User: The target is the bacterial bifunctional protein PyrR.

Target sequence: MITSVSELPDPEVLYQQLVLDVKQFIVEKNLQQPLIIGIRTGGAWLAQRLQAALNLPELGILDISFYRDDFDERGLSLQAKGSELPDSIEDRDIILVDDVLMSGRTIRAAMNEIFDYGRPTRIHLVCLLDIGQRQLPIQADLVGATLELKAGQKIKLSGPNPLALTLG

Starting minibinder: MIEELKKRAEEAKQEELPEVVKQFVKVVPLAENFNLEEIEAIMEIGIELYDRVKSKHFKDIVKHNFKKLAHARWKQEKKDAAEAAAQ

Backbone model:
Amino acid sequence: MITSVSELPDPEVLYQQLVLDVKQFIVEKNLQQPLIIGIRTGGAWLAQRLQAALNLPELGILDISFYRDDFDERGLSLQAKGSELPDSIEDRDIILVDDVLMSGRTIRAAMNEIFDYGRPTRIHLVCLLDIGQRQLPIQADLVGATLELKAGQKIKLSGPNPLALTLG
Amino acid sequence: MIEELKKRAEEAKQEELPEVVKQFVKVVPLAENFNLEEIEAIMEIGIELYDRVKSKHFKDIVKHNFKKLAHARWKQEKKDAAEAAAQ
């Protein structure tokens, strides 16, 4: 169980390991030019890095704010950036990237957002960290690290350069 | 017209707002042909409608279409940047 910031892994090291795992995953699953999509904000940072490392021609960035459970409290704003997706995601293999997987509610929102733009063949989930405490039947295909935190404790990724973790 | 829709969104009575939302929905697909100022003007109309309608049904309709406008804005920003780079 993590009890202090000094026990946290280095997210830059985790990212480098994750890149290798993703490359291997693409070969193993025989994915042909998968579409990398990152969830704002930390997931988008990681996705941008992955796109470059994999030399892939396309990148997607998702804004899930419209599907958050607390949307009615926030309302609409011109500051909402929206999603930035290629012209078509139809029949694509998607690698969906988020920074921290906890309840799974963010991933559920991301799936809602993705399916507004089309029907991908498959979505694979990649997260830098899995901190447990799931509320939905959602699992990542690849994770950088699995951490156990104290009840009520949160972790946050900052970046884009350097990547850093803080405990809340 | 965008200006007429804006006035309706601000001034219509509560019972008239569902019809104004329907007018808003009809304009949204045309956004791919609009410049950034026009897209944002329509987005402002969406914000006004979202704040004023009380029915969750119509709030959801406005929200969904506002999201389409945000996407259209991004596509137009990308197009404008490409044209500027080509000069």

All structures here are computer models, and every effect on binding is predicted from them, not measured.

The first mutant is Y50F/A70L. Binder Y50, in helix 3, rests against target F71, G75 and L76 and hydrogen-bonds to D72. Binder A70, in helix 4, only grazes target A80, K81 and G82. Any binding benefit?

Model: Yes, a predicted benefit, and this mutant becomes the baseline. F50 keeps its neighbours but loses the hydrogen bond, while L70 settles against target F66, A80 and G82. Leucine may fill space that alanine leaves empty, though this pair alone cannot show which swap helps.

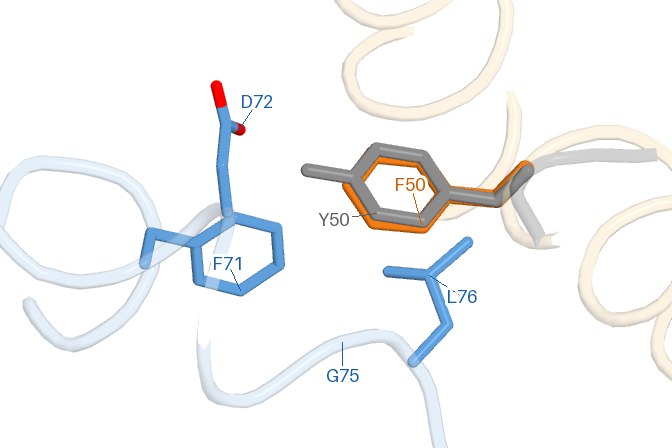
Binder Y50F beside target F71, D72, G75 and L76, with the old side chain gray, the new one orange and target residues blue. In every panel, a dashed line is a polar contact in that particular model; a bond that most other predictions lack is treated as absent in the text.

User: Binder H71, in helix 4, lies against target Y117. Can H71R be regarded as beneficial for engaging the target?

Model: Yes, it is predicted to be beneficial, and it joins the baseline. R71 still touches target Y117, and adds a salt bridge to D87 and hydrogen bonds to the backbone of L85 and P86. Arginine's length and positive, hydrogen-donating tip probably suit this acidic loop.

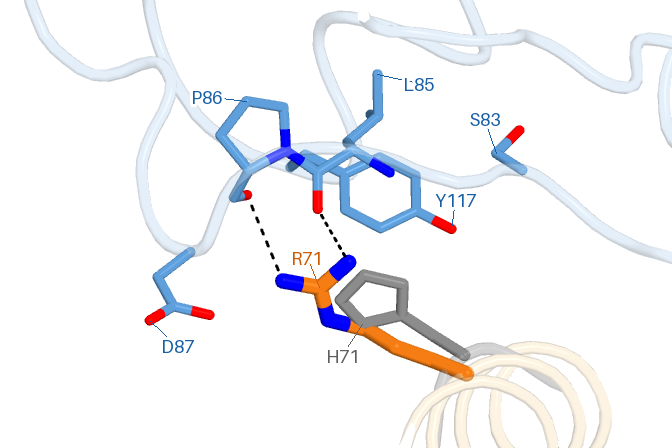
Binder H71R with target S83, L85, P86, D87 and Y117.

User: In helix 4, binder F66 contacts the target's own F66 and L76, and binder R73 hydrogen-bonds to the target backbone at L78 and A80. True or false: with F66K/R73K, the binder no longer binds as well as the baseline.

Model: True, it is predicted to bind far less well. The mutant cannot be placed reliably on the target, so its contacts are unknown. A charge among hydrophobic residues could be costly, as could losing arginine's backbone bonds.

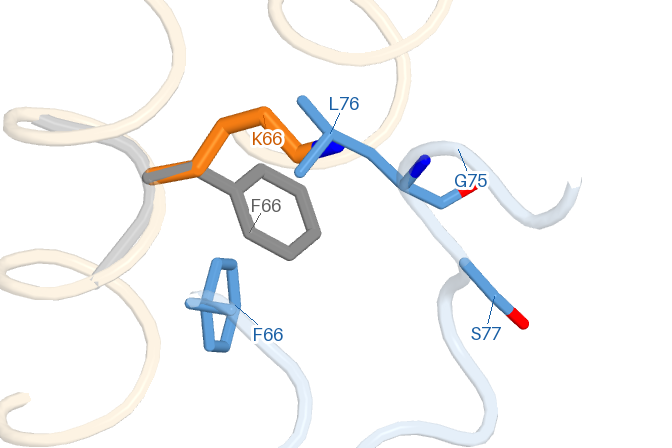
Binder F66K, overlaid on the earlier design's pose, near target F66, G75, L76 and S77.

User: Binder F50 touches target F71, G75 and L76. Any binding benefit from F50V?

Model: No predicted benefit and no harm, so F50 stays. V50 reaches only target L76. Elsewhere, binder K56 forms a salt bridge with target D72, while binder D60 brings a like charge near it. The ring appears dispensable, though these shifts may mask its loss.

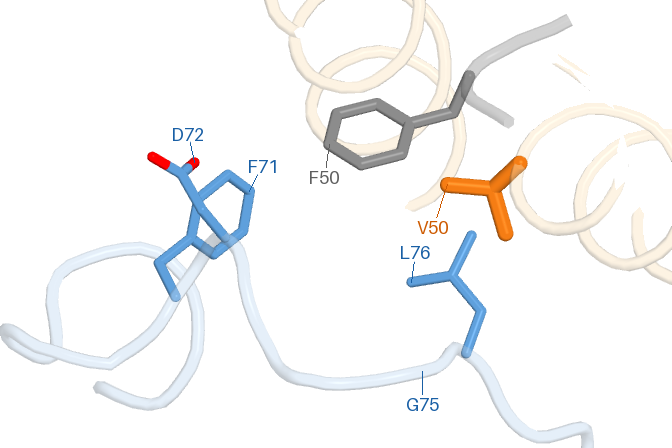
Binder F50V with target F71, D72, G75 and L76.

User: Binder L70 sits against target F66, A80 and G82. Can L70M be regarded as beneficial?

Model: No, it is predicted to be detrimental. M70 keeps target F66 and A80 but loses G82. Branched leucine probably fills this spot better than the slimmer, more flexible methionine.

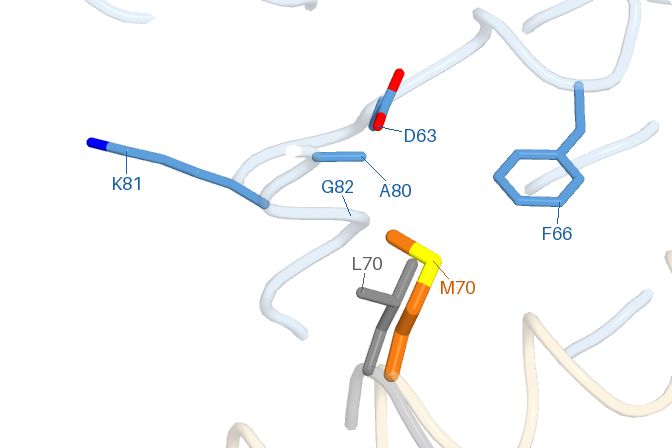
Binder L70M with target D63, F66, A80, K81 and G82.

User: Binder W74, in helix 4, leans on target E84. True or false: with W74Y, binding falls below the baseline.

Model: False; it is expected to bind about as well, and W74 is retained. Y74 also meets target E84, suggesting that a smaller aromatic ring covers this surface adequately.

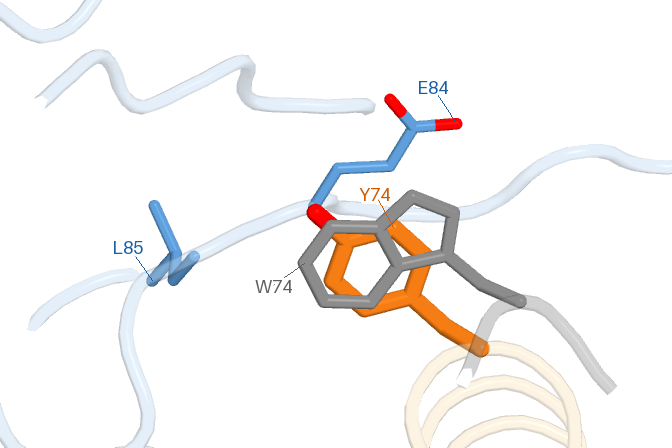
Binder W74Y beside target E84 and L85.

User: Binder K67, in helix 4, touches target F66 and forms salt bridges with E113 and D116. Binder F50 lies against target F71, G75 and L76. Any benefit from F50Y/K67V?

Model: Neither benefit nor harm is predicted, so the baseline stands. Y50 regains the hydrogen bond to target D72. V67 keeps target F66 but loses the salt bridges, and binder R71 now pairs with both acids. Either gain might offset the missing lysine.

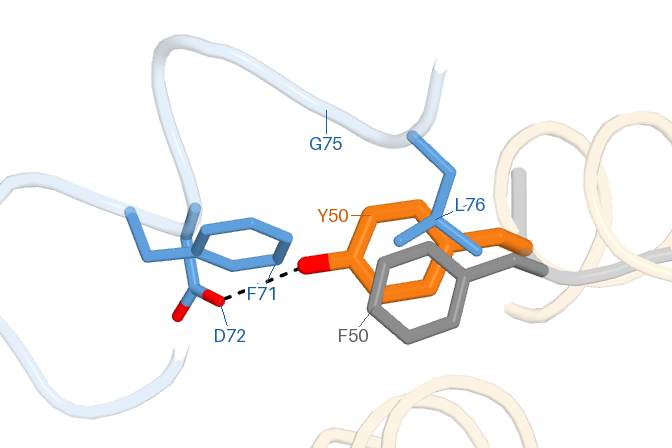
Binder F50Y with target F71, D72, G75 and L76.

User: N33Y/F50Y repeats that swap beside target F71, G75 and L76, and changes binder N33, in helix 2, which has no lasting target contact. Can this count as beneficial?

Model: No, it is computed to be inconsequential, and neither swap is kept. Y33 stays out of the interface, and Y50 again bonds to target D72. That bond seems to add little. Since restoring tyrosine also seems to cost little, A70L is the likelier source of the first mutant's gain.

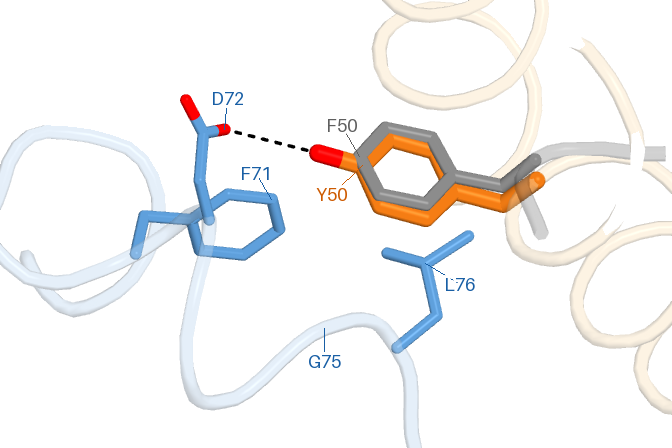
The F50Y swap of binder mutant N33Y/F50Y, near target F71, D72, G75 and L76.

User: Binder I47, in helix 3, lies along target L76, S77 and L78, and binder V62, in helix 4, brushes L76. True or false: I47L/V62A binds less well than the baseline.

Model: True, predicted binding is weaker. L47 touches the same target residues, while A62 has no persistent contact. Altered branching or the smaller alanine could loosen the fit, but their effects cannot be separated.

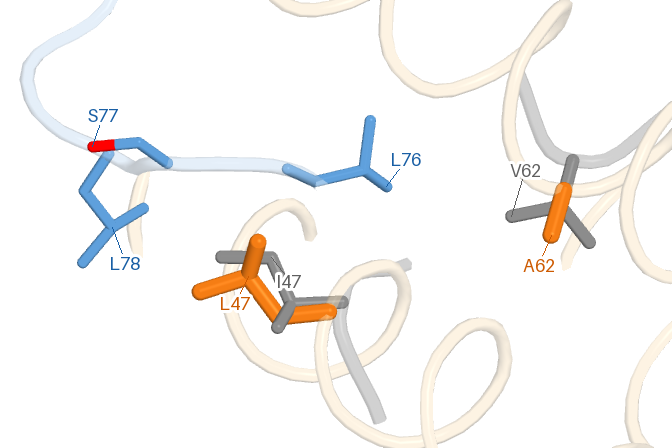
Binder I47L/V62A with target L76, S77 and L78.

User: Binder E40, in helix 3, only skims target L78. Any binding benefit from E40G?

Model: No benefit and no harm in the prediction, so E40 remains. G40 makes similarly faint contact, suggesting that this side chain contributes little.

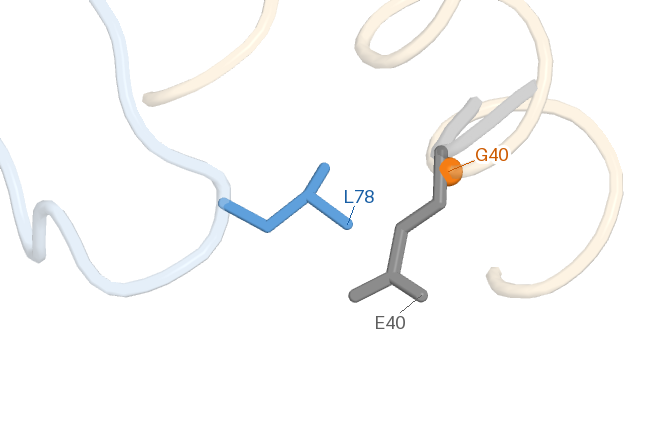
Binder E40G near target L78.

User: Binder K67 touches target F66 and pairs with E113 and D116, while binder R71 engages target L85, P86, D87 and Y117. Can K67R/R71A be regarded as beneficial?

Model: No, it is modelled as detrimental. R67 preserves the salt bridges, but A71 keeps only target Y117. Losing the polar bonds to the loop is a plausible cause, although K67R may contribute.

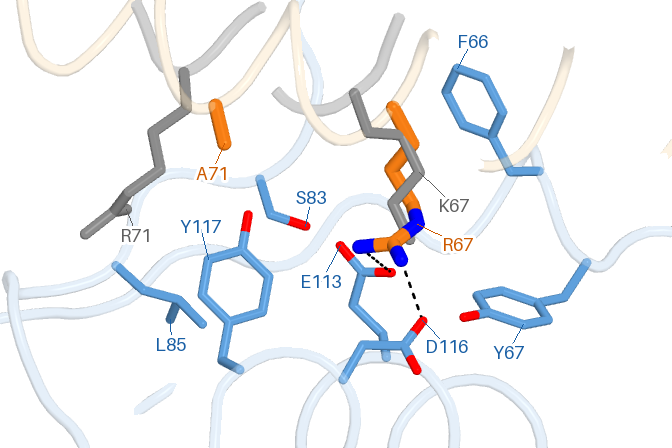
Binder K67R/R71A with target F66, L85, E113, D116 and Y117.

User: Back to binder F50, against target F71, G75 and L76. True or false: F50H weakens binding relative to the baseline.

Model: False; predicted binding is about the same, and the baseline is unchanged. H50 keeps target F71 and L76 but loses G75. The site seems to accept a smaller, more polar ring.

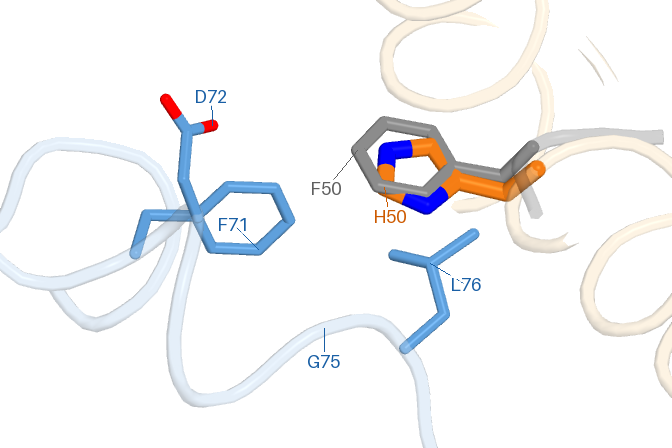
Binder F50H with target F71, D72, G75 and L76.

User: Binder F66 nestles against target F66 and L76. Any binding benefit from F66I?

Model: None. It is a large predicted liability. I66 touches both target residues, so the list of neighbours does not explain the drop. A broad, flat ring may give a fit that branched isoleucine cannot, despite being hydrophobic.

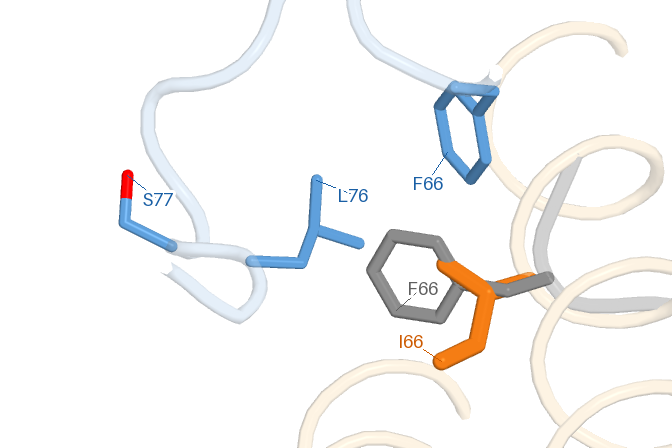
Binder F66I with target F66, L76 and S77.

User: F66K/R71K changes that same binder ring, beside target F66 and L76, and the arginine that meets target L85, P86, D87 and Y117. Can it be considered beneficial?

Model: No, it is predicted to be severely detrimental. No trustworthy bound arrangement emerges, so new contacts cannot be described. Both mutants containing F66K fare this way, which points toward that swap, though neither isolates it.

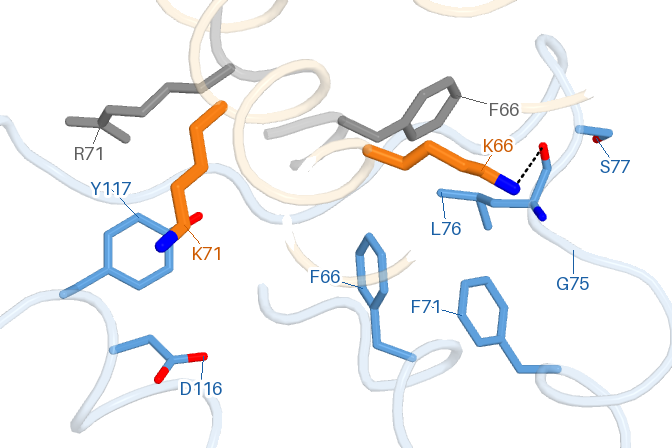
Binder F66K/R71K with target F66, F71, L76, D116 and Y117.

User: F66A removes the binder's ring from beside target F66 and L76. True or false: it no longer binds as well as the baseline.

Model: True, computed binding is far weaker. A66 retains target L76 but loses target F66. Alanine probably leaves a gap, and together with F66I this suggests that both size and shape matter.

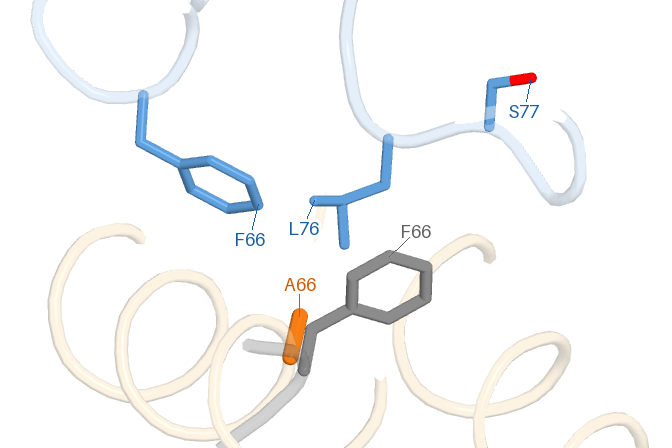
Binder F66A with target F66, L76 and S77.

User: Binder R71 bonds to target L85, P86 and D87 and rests on Y117. Any benefit from R71A alone?

Model: None. It is a predicted liability. A71 has no sustained target contact, supporting the idea that arginine's hold on the loop matters. This swap could also account for the decline of K67R/R71A.

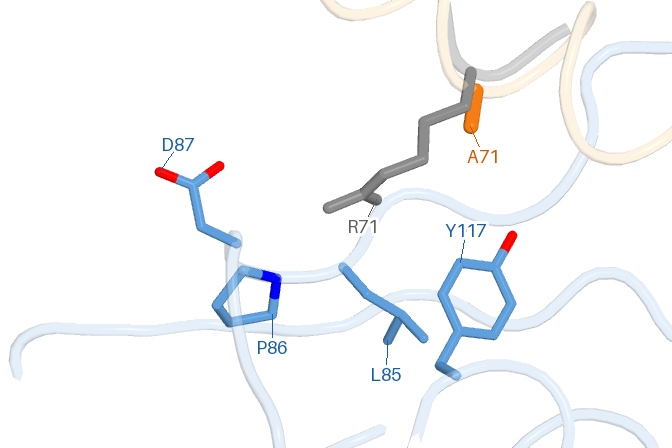
Binder R71A with target L85, P86, D87 and Y117.

User: Binder K67 contacts target F66 and the acids E113 and D116. Can K67E be regarded as beneficial?

Model: No, it is expected to be detrimental. E67 still touches target F66, but loses the salt bridges and puts a negative charge near target E113. Repulsion may explain why this hurts while the mutant with neutral V67 holds level, although that one also carries F50Y.

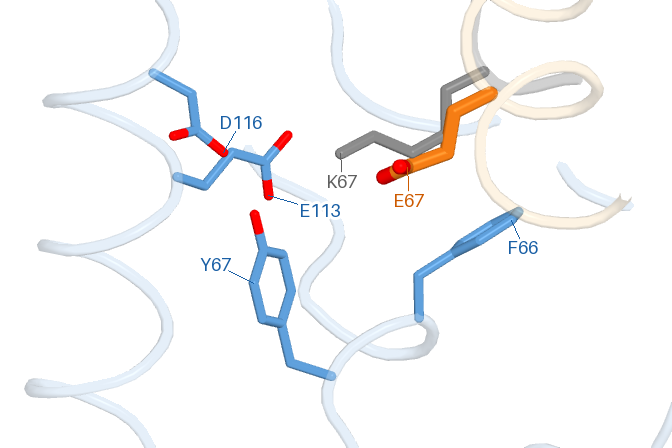
Binder K67E with target F66, Y67, E113 and D116.

User: Which design is best overall?

Model: The baseline carrying Y50F/A70L/H71R. It is predicted to bind far better than the starting design, and its interface is modelled with confidence.

Final sequence: MIEELKKRAEEAKQEELPEVVKQFVKVVPLAENFNLEEIEAIMEIGIELFDRVKSKHFKDIVKHNFKKLLRARWKQEKKDAAEAAAQ

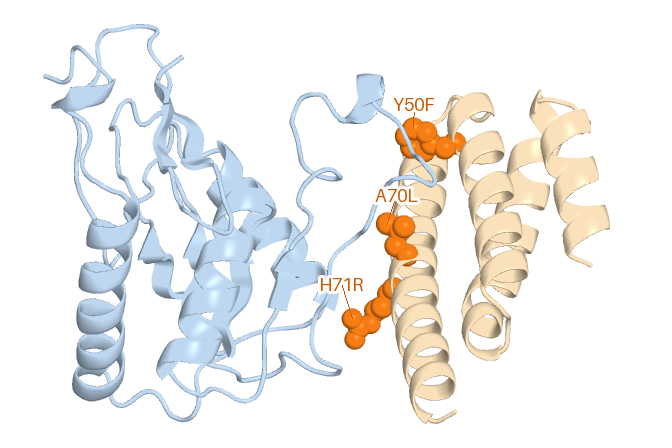
The whole final complex, with the target pale blue, the binder pale orange and the Y50F/A70L/H71R side chains as orange spheres.

User: What does this target want from a binder?

Model: The predictions favor a well-fitted hydrophobic centre with positive charges beside it, carried mainly by binder helix 4. Above all, they favor phenylalanine at binder position 66, against target F66 and L76. Leucine suits binder position 70, against target F66, A80 and G82. Arginine at binder position 71 reaches target D87 and the neighbouring backbone, and lysine at binder position 67 complements target E113 and D116, though it appears more replaceable.

Binder I47 and R73 line the target loop around L78 and are reasonable to keep, but neither is changed alone. There is more freedom at binder position 50, where valine, histidine and apparently tyrosine serve about as well, and the binder also tolerates W74Y and E40G.

In the binder, the predictions argue against losing the ring at 66, placing an acid at 67, using methionine at 70 or trimming 71 to alanine.